Interviewer: The target is a bacterial YhcG N-terminal domain-containing protein, possibly just one domain of it, and the binder is an 83-residue minibinder.

Target sequence: MVMGELTSYNEQFEKIVNIIESAKERAYRKVNEELILMYRDVGEYISKQSERTEYGDAFVQKLADFFEENYPDLKGFNRRGLYRMKQFYELYKDSEKCQRC

Starting binder: SPRFEELKKEFIESIRRWKKRAEEEGNEEAARKLEKIERAIEEAREASVLAPYIMELIDIFNENGQDGSEIIKQMIRLIIEGQ

In silico complex, binder last:
């Protein structure tokens, strides 16, 4: 193996490193996208249901109780967590309307 | 991306103002939480790692009875438009 061939192998090995790093970046981006979508969709549902008079102001707390009783391993779905997802949806909606500003 | 770096700079300026306000009010817990977010943004090369911090940011303002709408929208734009 001549010196030029070893240098070529190093370039090929760096291409493999780039493949690995690119895959990690895509995975992080996908997780980021899925979290945003989940917060938006849950927040939208809560926002719309909170407008119904049948449940009034208690909807978020009833949903939190349901999670605590039936899905205690799902963290972040207490009253505070659900309310912040509602807030996130409302802010997300405003940001989309204003992103051309 | 140039857009990511522009929005990142704007967000960092905003979070530093809120951190300074928290320090002046003696609210070390809020200042520490804002510092954590500031460091995460400074170290981020792209928006891909930032979504968990949106909820933490909202929590900070809710816990302190403060209106963080504008800085939270800045963070949302950073994540959505900074790709």
């Amino acid at each position: 193996m001549v010196m030029g061939e070893l240098t070529s192998y190093n370039e090929q090995f760096e291409k493999i490193v780039n493949i690995i790093e690119s895959a990690k970046e895509r995975a992080y981006r996908k997780v980021n996208e899925e979290l945003i979508l989940m917060y938006r969709d849950v927040g939208e549902y809560i926002s719309k249901q909170s407008e119904r008079t049948e449940y009034g102001d208690a909807f978020v707390q009833k949903l939190a109780d349901f999670f605590e009783e039936n899905y205690p391993d799902l963290k972040g779905f207490n009253r505070r967590g659900l309310y912040r997802m509602k807030q996130f949806y409302e802010l997300y909606k405003d940001s989309e309307k204003c992103q051309r500003c | 991306s140039p857009r990511f770096e522009e929005l990142k700079k704007e967000f960092i300026e905003s979070i530093r103002r809120w951190k300074k306000r928290a320090e002046e009010e003696g609210n070390e817990e809020a200042a520490r939480k804002l510092e954590k977010i500031e460091r995460a943004i400074e170290e981020a090369r792209e928006a891909s790692v930032l979504a968990p911090y949106i909820m933490e940011l909202i929590d900070i303002f809710n816990e302190n009875g403060q209106d963080g709408s504008e800085i939270i929208k800045q963070m949302i734009r950073l994540i959505i438009e900074g790709q």

What is the site like?

Designer: It is a helical surface where the target's hydrophobic Ile36, Phe88, Leu91 and Tyr92 are flanked by charged residues such as Arg29, Arg80 and Arg84. The binder meets it mainly with helices 3 and 4. All structures and binding changes here come from computer prediction, not measurement.

Interviewer: With the starting binder as the baseline, what do Asn62Asp and Ile72Val do?

Designer: In the binder, Asn62 hydrogen-bonds to target Gln87 and Ile72 packs against target Leu91. Predicted binding is greatly reduced, with no reliable pose. Aspartate cannot donate a hydrogen bond as asparagine can, and valine has less reach, so either could be responsible.

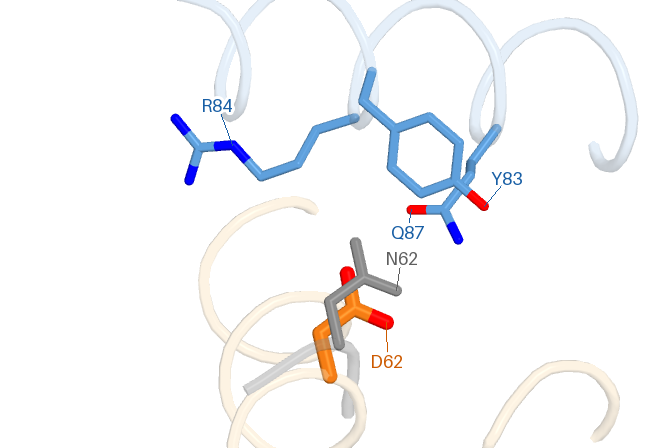
Asn62Asp near target Tyr83, Arg84 and Gln87, with the old side chain gray, the new one orange and target residues blue. Each close-up shows one of several predicted models, with close polar atoms joined by dashes; a bond that most other predictions lack is treated as absent in the text.

Interviewer: What about Glu46Arg, Ala47Val and Asp59Ser?

Designer: Binder Glu46 lies against the like-charged target Glu25, Ala47 has no regular contact, and Asp59 forms a salt bridge with target Arg84. The set is predicted to be very harmful, and the binder's placement becomes uncertain. Any relief of repulsion at 46 may be outweighed by losing that bridge.

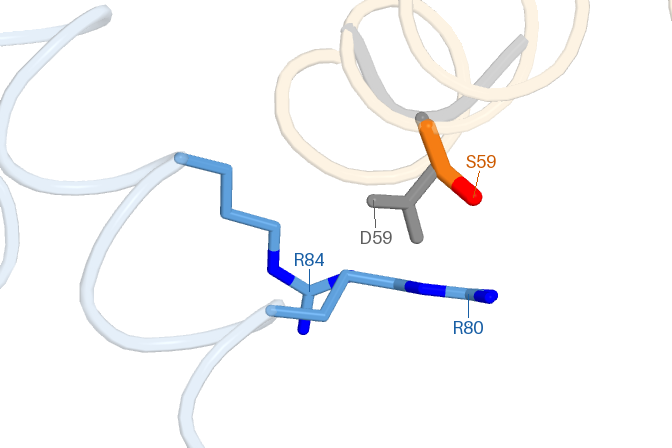
Asp59Ser, overlaid on the baseline pose, with target Arg80 and Arg84.

Interviewer: And Leu50Ile, Met55Gln and Asn62Gly?

Designer: Binder Leu50 grazes target Asn32, Met55 rests on target Tyr39, Arg84 and Phe88, and Asn62 bonds to target Gln87. Predicted affinity is far lower, without a dependable pose. Glutamine puts a polar amide among aromatic rings, while glycine removes a hydrogen bond and may loosen helix 3.

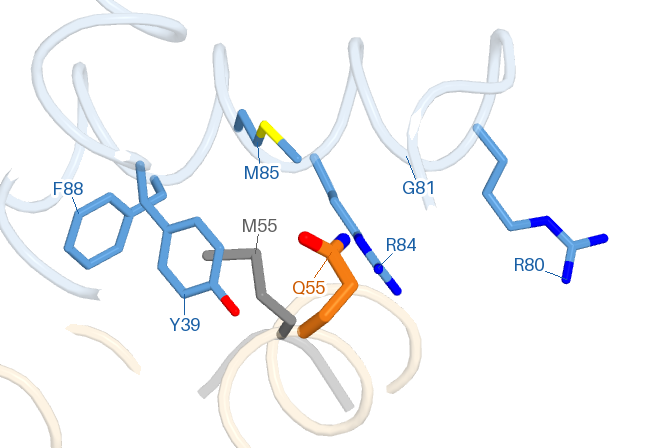
Met55Gln, overlaid on the baseline pose, with target Tyr39, Arg84, Met85 and Phe88.

Interviewer: How do Arg45Tyr and Ile76Val fare?

Designer: The binder's loop residue Arg45 pairs with target Glu25, and its Ile76 sits against target Phe88, Leu91 and Tyr92. Predicted binding is sharply reduced, and no clear complex emerges. Tyrosine gives up the charge pair, and valine may underfill the hydrophobic patch.

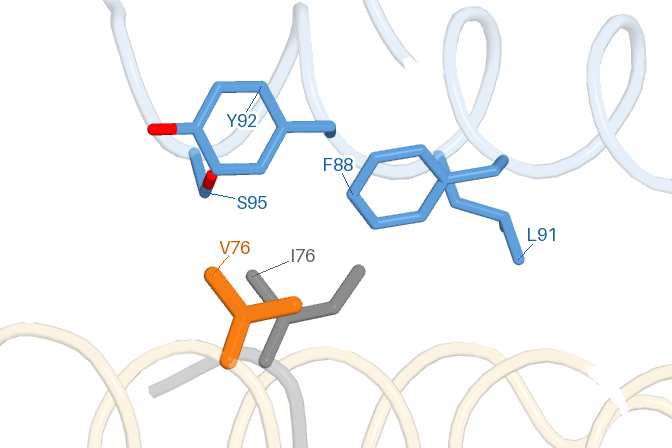
Ile76Val beside target Phe88, Leu91 and Tyr92.

Interviewer: What happens with Ser48Ile, Phe61Leu and Glu63Asp?

Designer: In helix 3 of the binder, Ser48 touches target Arg29, Phe61 has no steady partner, and Glu63 bridges to target Arg80. Predicted binding is improved, making this the baseline. Ile48 spreads across target Arg29, Asn32 and Glu33, and its backbone hydrogen-bonds to Asn32. Leu61 and Asp63 make no lasting contact.

Elsewhere, binder Lys73 gains a salt bridge to target Asp94, Ile80 reaches target Ile36, and Ile58 replaces Ile72 against target Leu91. Isoleucine covering the carbon-rich parts of polar side chains plausibly helps, though it is not tested alone.

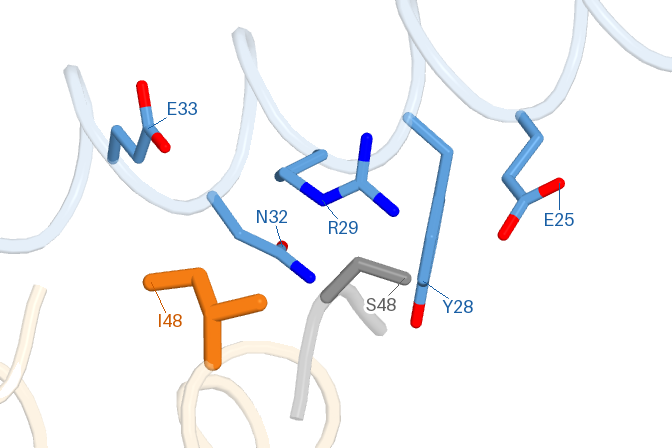
Ser48Ile with target Arg29, Asn32 and Glu33.

Interviewer: From there, what do Pro52Lys and Glu70Phe do?

Designer: Binder Pro52 leans on target Asn32, while Glu70 has no stable contact. The pair is predicted to be very harmful, leaving the pose unresolved. Proline's rigid ring may shape this stretch of helix 3 in a way flexible lysine cannot, but phenylalanine could also be the cause.

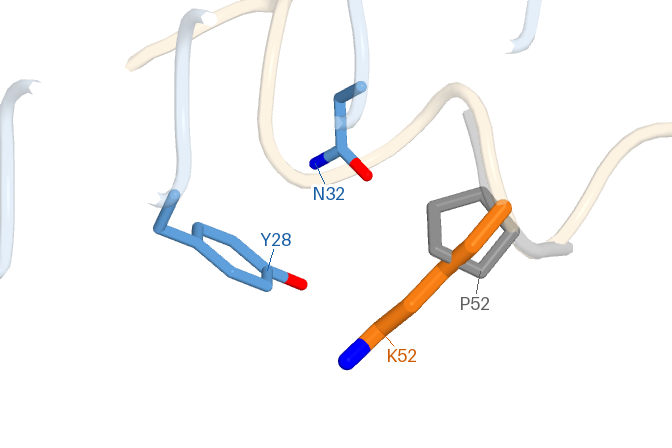
Pro52Lys, overlaid on the baseline pose, near target Tyr28 and Asn32.

Interviewer: What about Glu70Leu, Lys73Arg and Ile76Phe in helix 4?

Designer: Binder Glu70 is free of the target, Lys73 touches target Leu91 and Ser95 while bridging to Asp94, and Ile76 contacts target Phe88, Leu91 and Tyr92. Predicted affinity is much lower, with no trustworthy pose. Arginine preserves the charge, so I suspect crowding by the ring at 76, although both designs that replace Glu70 also fare poorly.

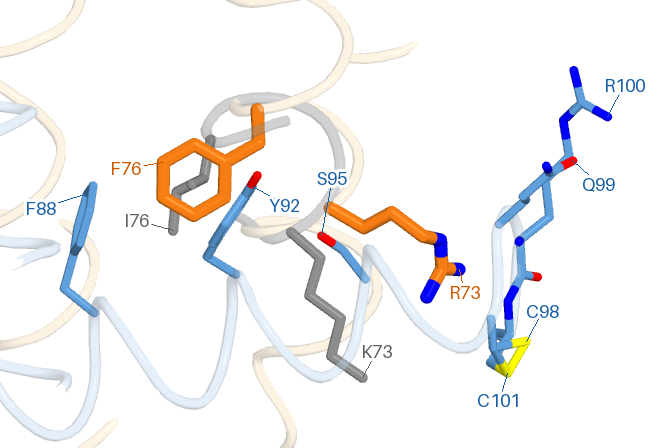
Ile76Phe and Lys73Arg, overlaid on the baseline pose, with target Phe88, Tyr92 and Ser95.

Interviewer: And Ile54Tyr with Ile80Ser?

Designer: Both binder isoleucines touch target Phe88, and Ile80 also meets target Ile36 and Tyr92. Predicted binding is heavily reduced, and the binder finds no settled position. Tyrosine may be too bulky at 54, while serine probably leaves hydrophobic surface uncovered at 80.

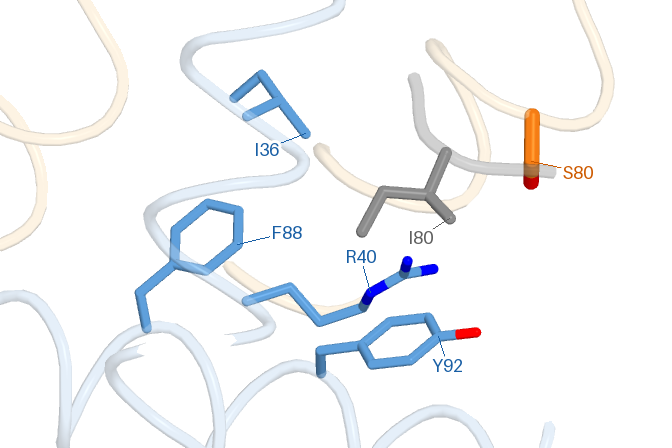
Ile80Ser, overlaid on the baseline pose, with target Ile36, Phe88 and Tyr92.

Interviewer: How about Ile54Val with Ser69Thr?

Designer: Binder Ile54 packs against target Phe88, and Ser69 has no consistent contact. Predicted affinity is higher, so both mutations join the baseline. Val54 keeps the Phe88 contact, and Thr69 brushes target Leu91. Binder Asp63 now bridges to target Arg80, and Ile58 takes over from Met55 against target Arg84, while Pro52 leaves target Asn32. A smaller residue at 54 may let helix 3 settle better, though threonine could contribute too.

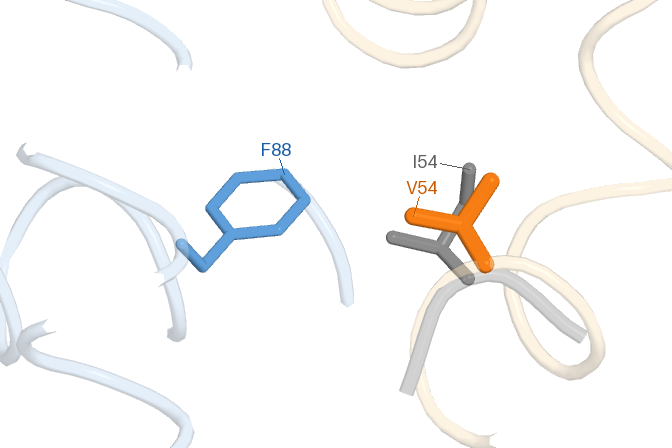
Ile54Val against target Phe88.

Interviewer: What comes of Gly65Lys, Ile80Val and Glu81His?

Designer: Binder Gly65 is in a loop with no regular target contact, Ile80 belongs to the hydrophobic cluster, and Glu81 sits near the like-charged target Glu96. The combination is predicted to be harmful. Lys65 finds no partner, His81 only skims Glu96, and Val80 keeps target Tyr92 but loses Ile36 and Phe88. That thinner packing may outweigh any relief of repulsion.

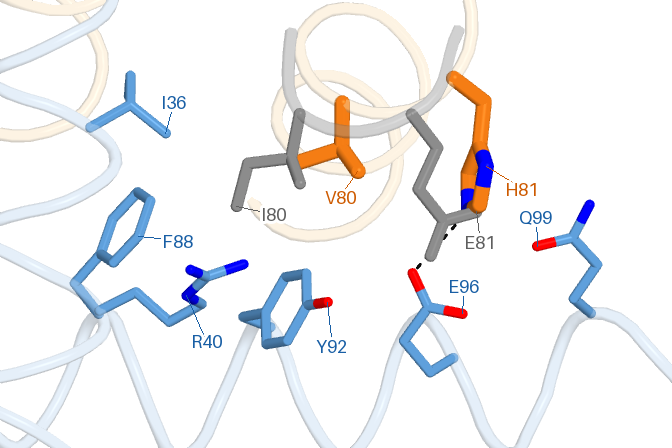
Ile80Val and Glu81His with target Ile36, Phe88, Tyr92 and Glu96.

Interviewer: And Glu81His with Phe4Leu and Arg17Lys?

Designer: Phe4 and Arg17, in the binder's first helix, make no steady target contact, and Glu81 still faces target Glu96. This set is predicted to be helpful and becomes the baseline. His81 packs on target Tyr92 and hydrogen-bonds to Glu96, although binder Ile76 loses target Leu91. Leu4 and Lys17 stay off the interface.

Trading repulsion for a hydrogen bond is the likeliest explanation. The previous design also has histidine, so its benefit may depend on context, perhaps on keeping Ile80 next door.

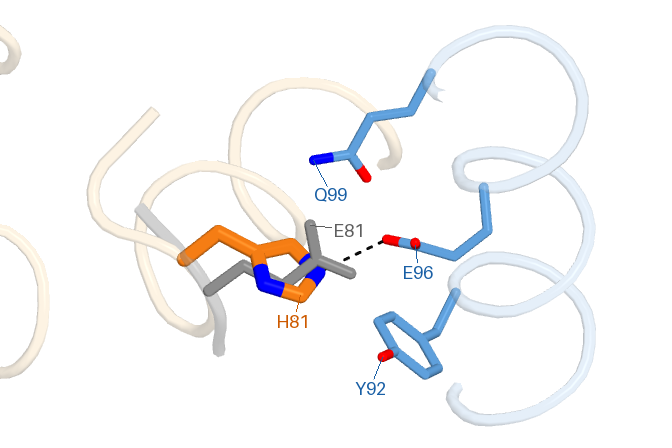
Glu81His with target Tyr92, Glu96 and Gln99.

Interviewer: What do Pro2Glu, Ile41Thr and Gln74Leu do?

Designer: None of these binder residues consistently touches the target. Still, predicted binding is greatly reduced and the pose is unreliable. The contacts don't explain it, though threonine at 41 might weaken the binder's own hydrophobic packing.

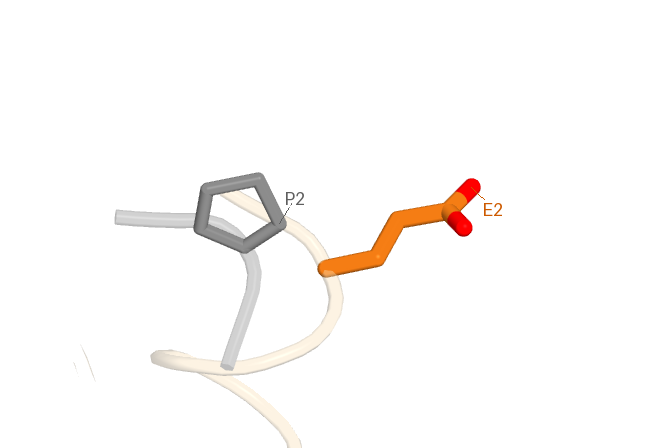
Pro2Glu, overlaid on the baseline pose, with no target residue close enough to draw.

Interviewer: What about Glu46Asp, Lys73Arg and Ile79Leu?

Designer: By now binder Glu46 bridges to target Arg29, Lys73 bridges to target Asp94, and Ile79 touches target Ile36. Predicted affinity is lower. Asp46 hardly reaches Arg29, Arg73 holds its bridge but loses target Ser95, and Leu79 stays on Ile36. Helix 3 contacts also shift, with binder Met55 leaving target Leu35 for Arg84 and Met85. Aspartate may simply be too short at 46, since a salt bridge needs reach as well as charge.

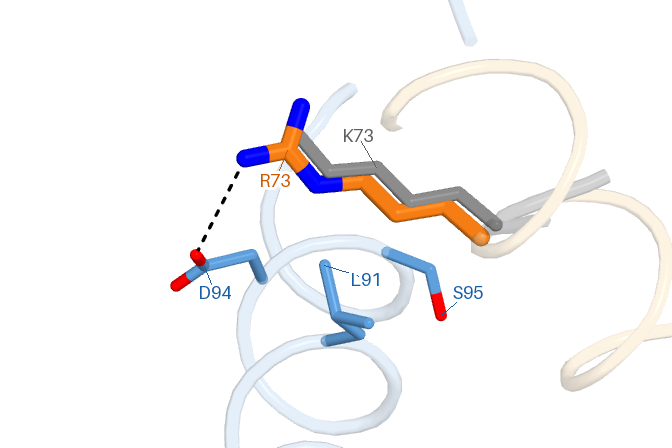
Lys73Arg with target Leu91, Asp94 and Ser95.

Interviewer: How do Glu6Arg and Gly68Leu fare?

Designer: Neither binder Glu6, in helix 1, nor Gly68, in the loop before helix 4, has a steady target partner. The pair is predicted to be very harmful, with no convincing pose. Contacts offer no explanation, but glycine allows backbone turns that leucine resists.

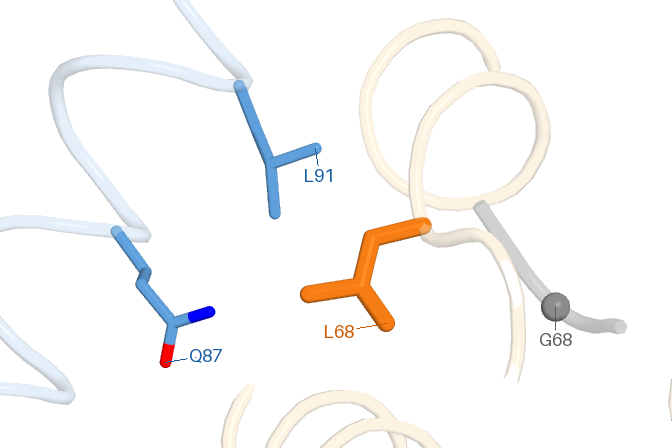
Gly68Leu, overlaid on the baseline pose, near target Gln87 and Leu91.

Interviewer: And Met75Phe with Ile80Val?

Designer: Binder Met75 has no regular target contact, while Ile80 spans target Ile36 and Tyr92. Predicted binding is strongly reduced. Phe75 gains no partner, and Val80 again loses Ile36. Binder Asn62 and Arg77 also slip off target Tyr83 and Ser95, respectively, despite gains elsewhere. Valine again looks too short, and the added ring may disturb the binder's packing.

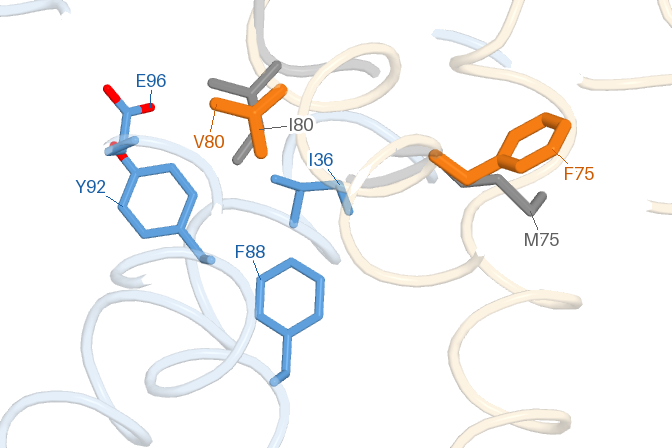
Ile80Val and Met75Phe with target Ile36, Phe88 and Tyr92.

Interviewer: What if Met75Phe comes with Glu6Arg?

Designer: Neither original binder residue engages the target steadily. Predicted affinity is far lower. Arg6 makes no contact, and Phe75 now reaches target Ile36, but helix 3 loses packing: binder Val54 against target Phe88, Asp59 against target Arg84, and Asn62 against target Tyr83. The ring may push the helices out of alignment. However, each mutation also appears in another design with much lower predicted affinity, so neither can be singled out.

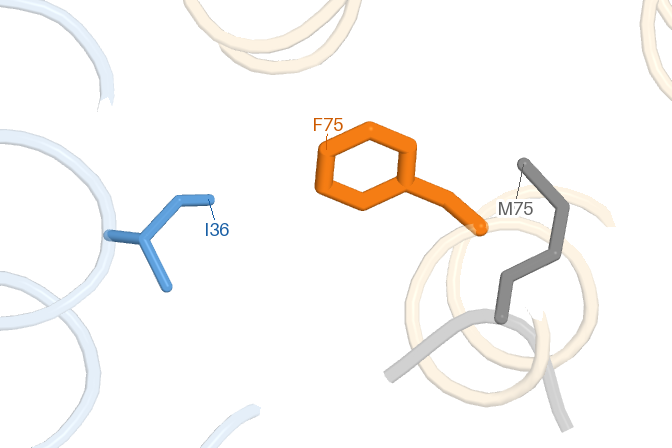
Met75Phe beside target Ile36.

Interviewer: What happens with Ile48Leu, Met55Ile and Ile76Trp?

Designer: Binder Ile48 covers target Arg29, Asn32 and Glu33; Met55 meets target Leu35, Tyr39 and Phe88; and Ile76 lies on target Phe88 and Tyr92. The trio is predicted to be very harmful, and no firm pose remains. All the replacements are hydrophobic, which suggests that shape matters, with tryptophan's bulk an obvious suspect.

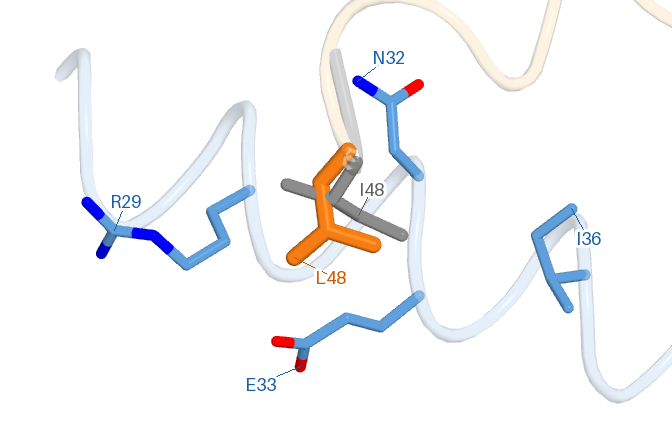
Ile48Leu, overlaid on the baseline pose, with target Arg29, Asn32, Glu33 and Ile36.

Interviewer: And Thr69Gln, Lys73Val and His81Ser?

Designer: Binder Thr69 lightly touches target Leu91, Lys73 pairs with target Asp94, and His81 engages target Tyr92 and Glu96. Predicted binding is severely reduced, with the placement in doubt. Valine cannot form the salt bridge and serine lacks histidine's ring and reach, so helix 4 probably loses anchors at both positions.

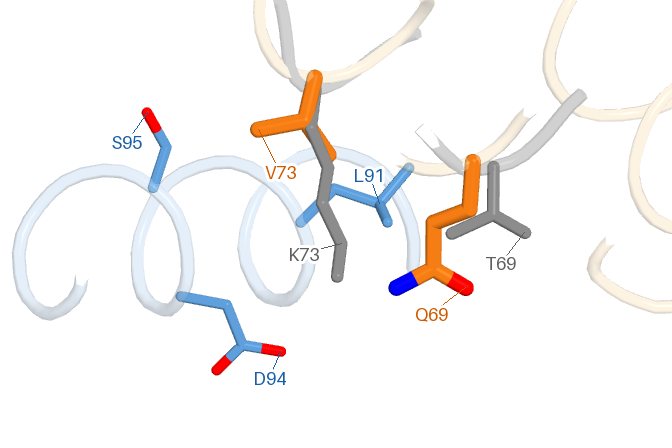
Lys73Val and Thr69Gln, overlaid on the baseline pose, with target Leu91, Asp94 and Ser95.

Interviewer: What about Glu46Ser, Ile48Ser and Asn62Glu?

Designer: Binder Glu46 and Ile48 both engage target Arg29, while Asn62 touches target Tyr83 and bonds to Gln87. Predicted affinity is much lower, and the pose is not credible. The serines likely strip charge pairing and packing from one end of helix 3, while glutamate removes a hydrogen-bond donor from the other.

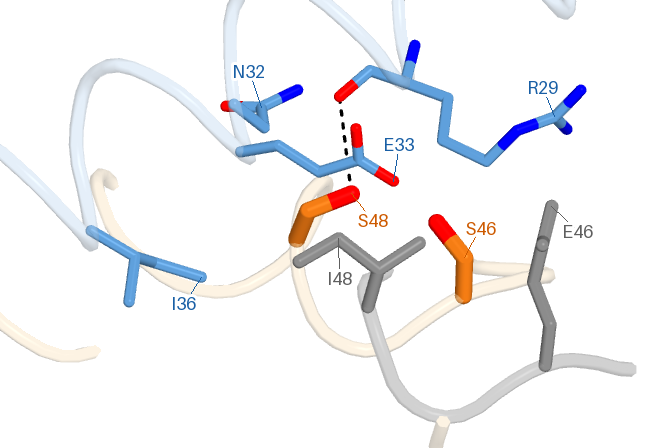
Ile48Ser and Glu46Ser, overlaid on the baseline pose, with target Arg29, Asn32 and Glu33.

Interviewer: Which design is best overall?

Designer: The baseline carrying Phe4Leu, Arg17Lys, Ser48Ile, Ile54Val, Phe61Leu, Glu63Asp, Ser69Thr and Glu81His. Its predicted binding is greatly improved over the start, and its interface is modelled with confidence.

Final binder: SPRLEELKKEFIESIRKWKKRAEEEGNEEAARKLEKIERAIEEAREAIVLAPYVMELIDILNDNGQDGTEIIKQMIRLIIHGQ

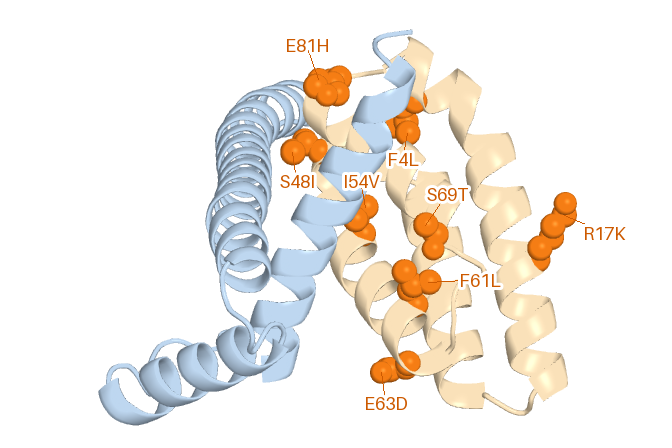
The whole final complex, with the target pale blue, the binder pale orange and side chains that differ from the start as orange spheres.

Interviewer: So what does this target want from a binder?

Designer: The predictions favor closely fitting, nonaromatic hydrophobic side chains over the target's Ile36, Tyr39, Phe88, Leu91 and Tyr92, supplied by binder Val54, Met55, Ile58, Ile76, Ile79 and Ile80. Binder Ile48 extends the packing to target Arg29, Asn32 and Glu33.

Around the rim, they favor matched polar partners: binder Glu46 for target Arg29, Asp59 for target Arg84, Asp63 for target Arg80, and Lys73 for target Asp94. Binder Asn62 and His81 provide hydrogen bonds to target Gln87 and Glu96, respectively.

Because the mutations come in groups, the warnings are inferences. The predictions disfavor aromatic rings at binder positions 54, 75 and 76, shorter side chains at 76 and 80, polar ones at 55, and broken salt bridges. They also favor care with residues such as binder Gly68, which may support the interface without touching the target.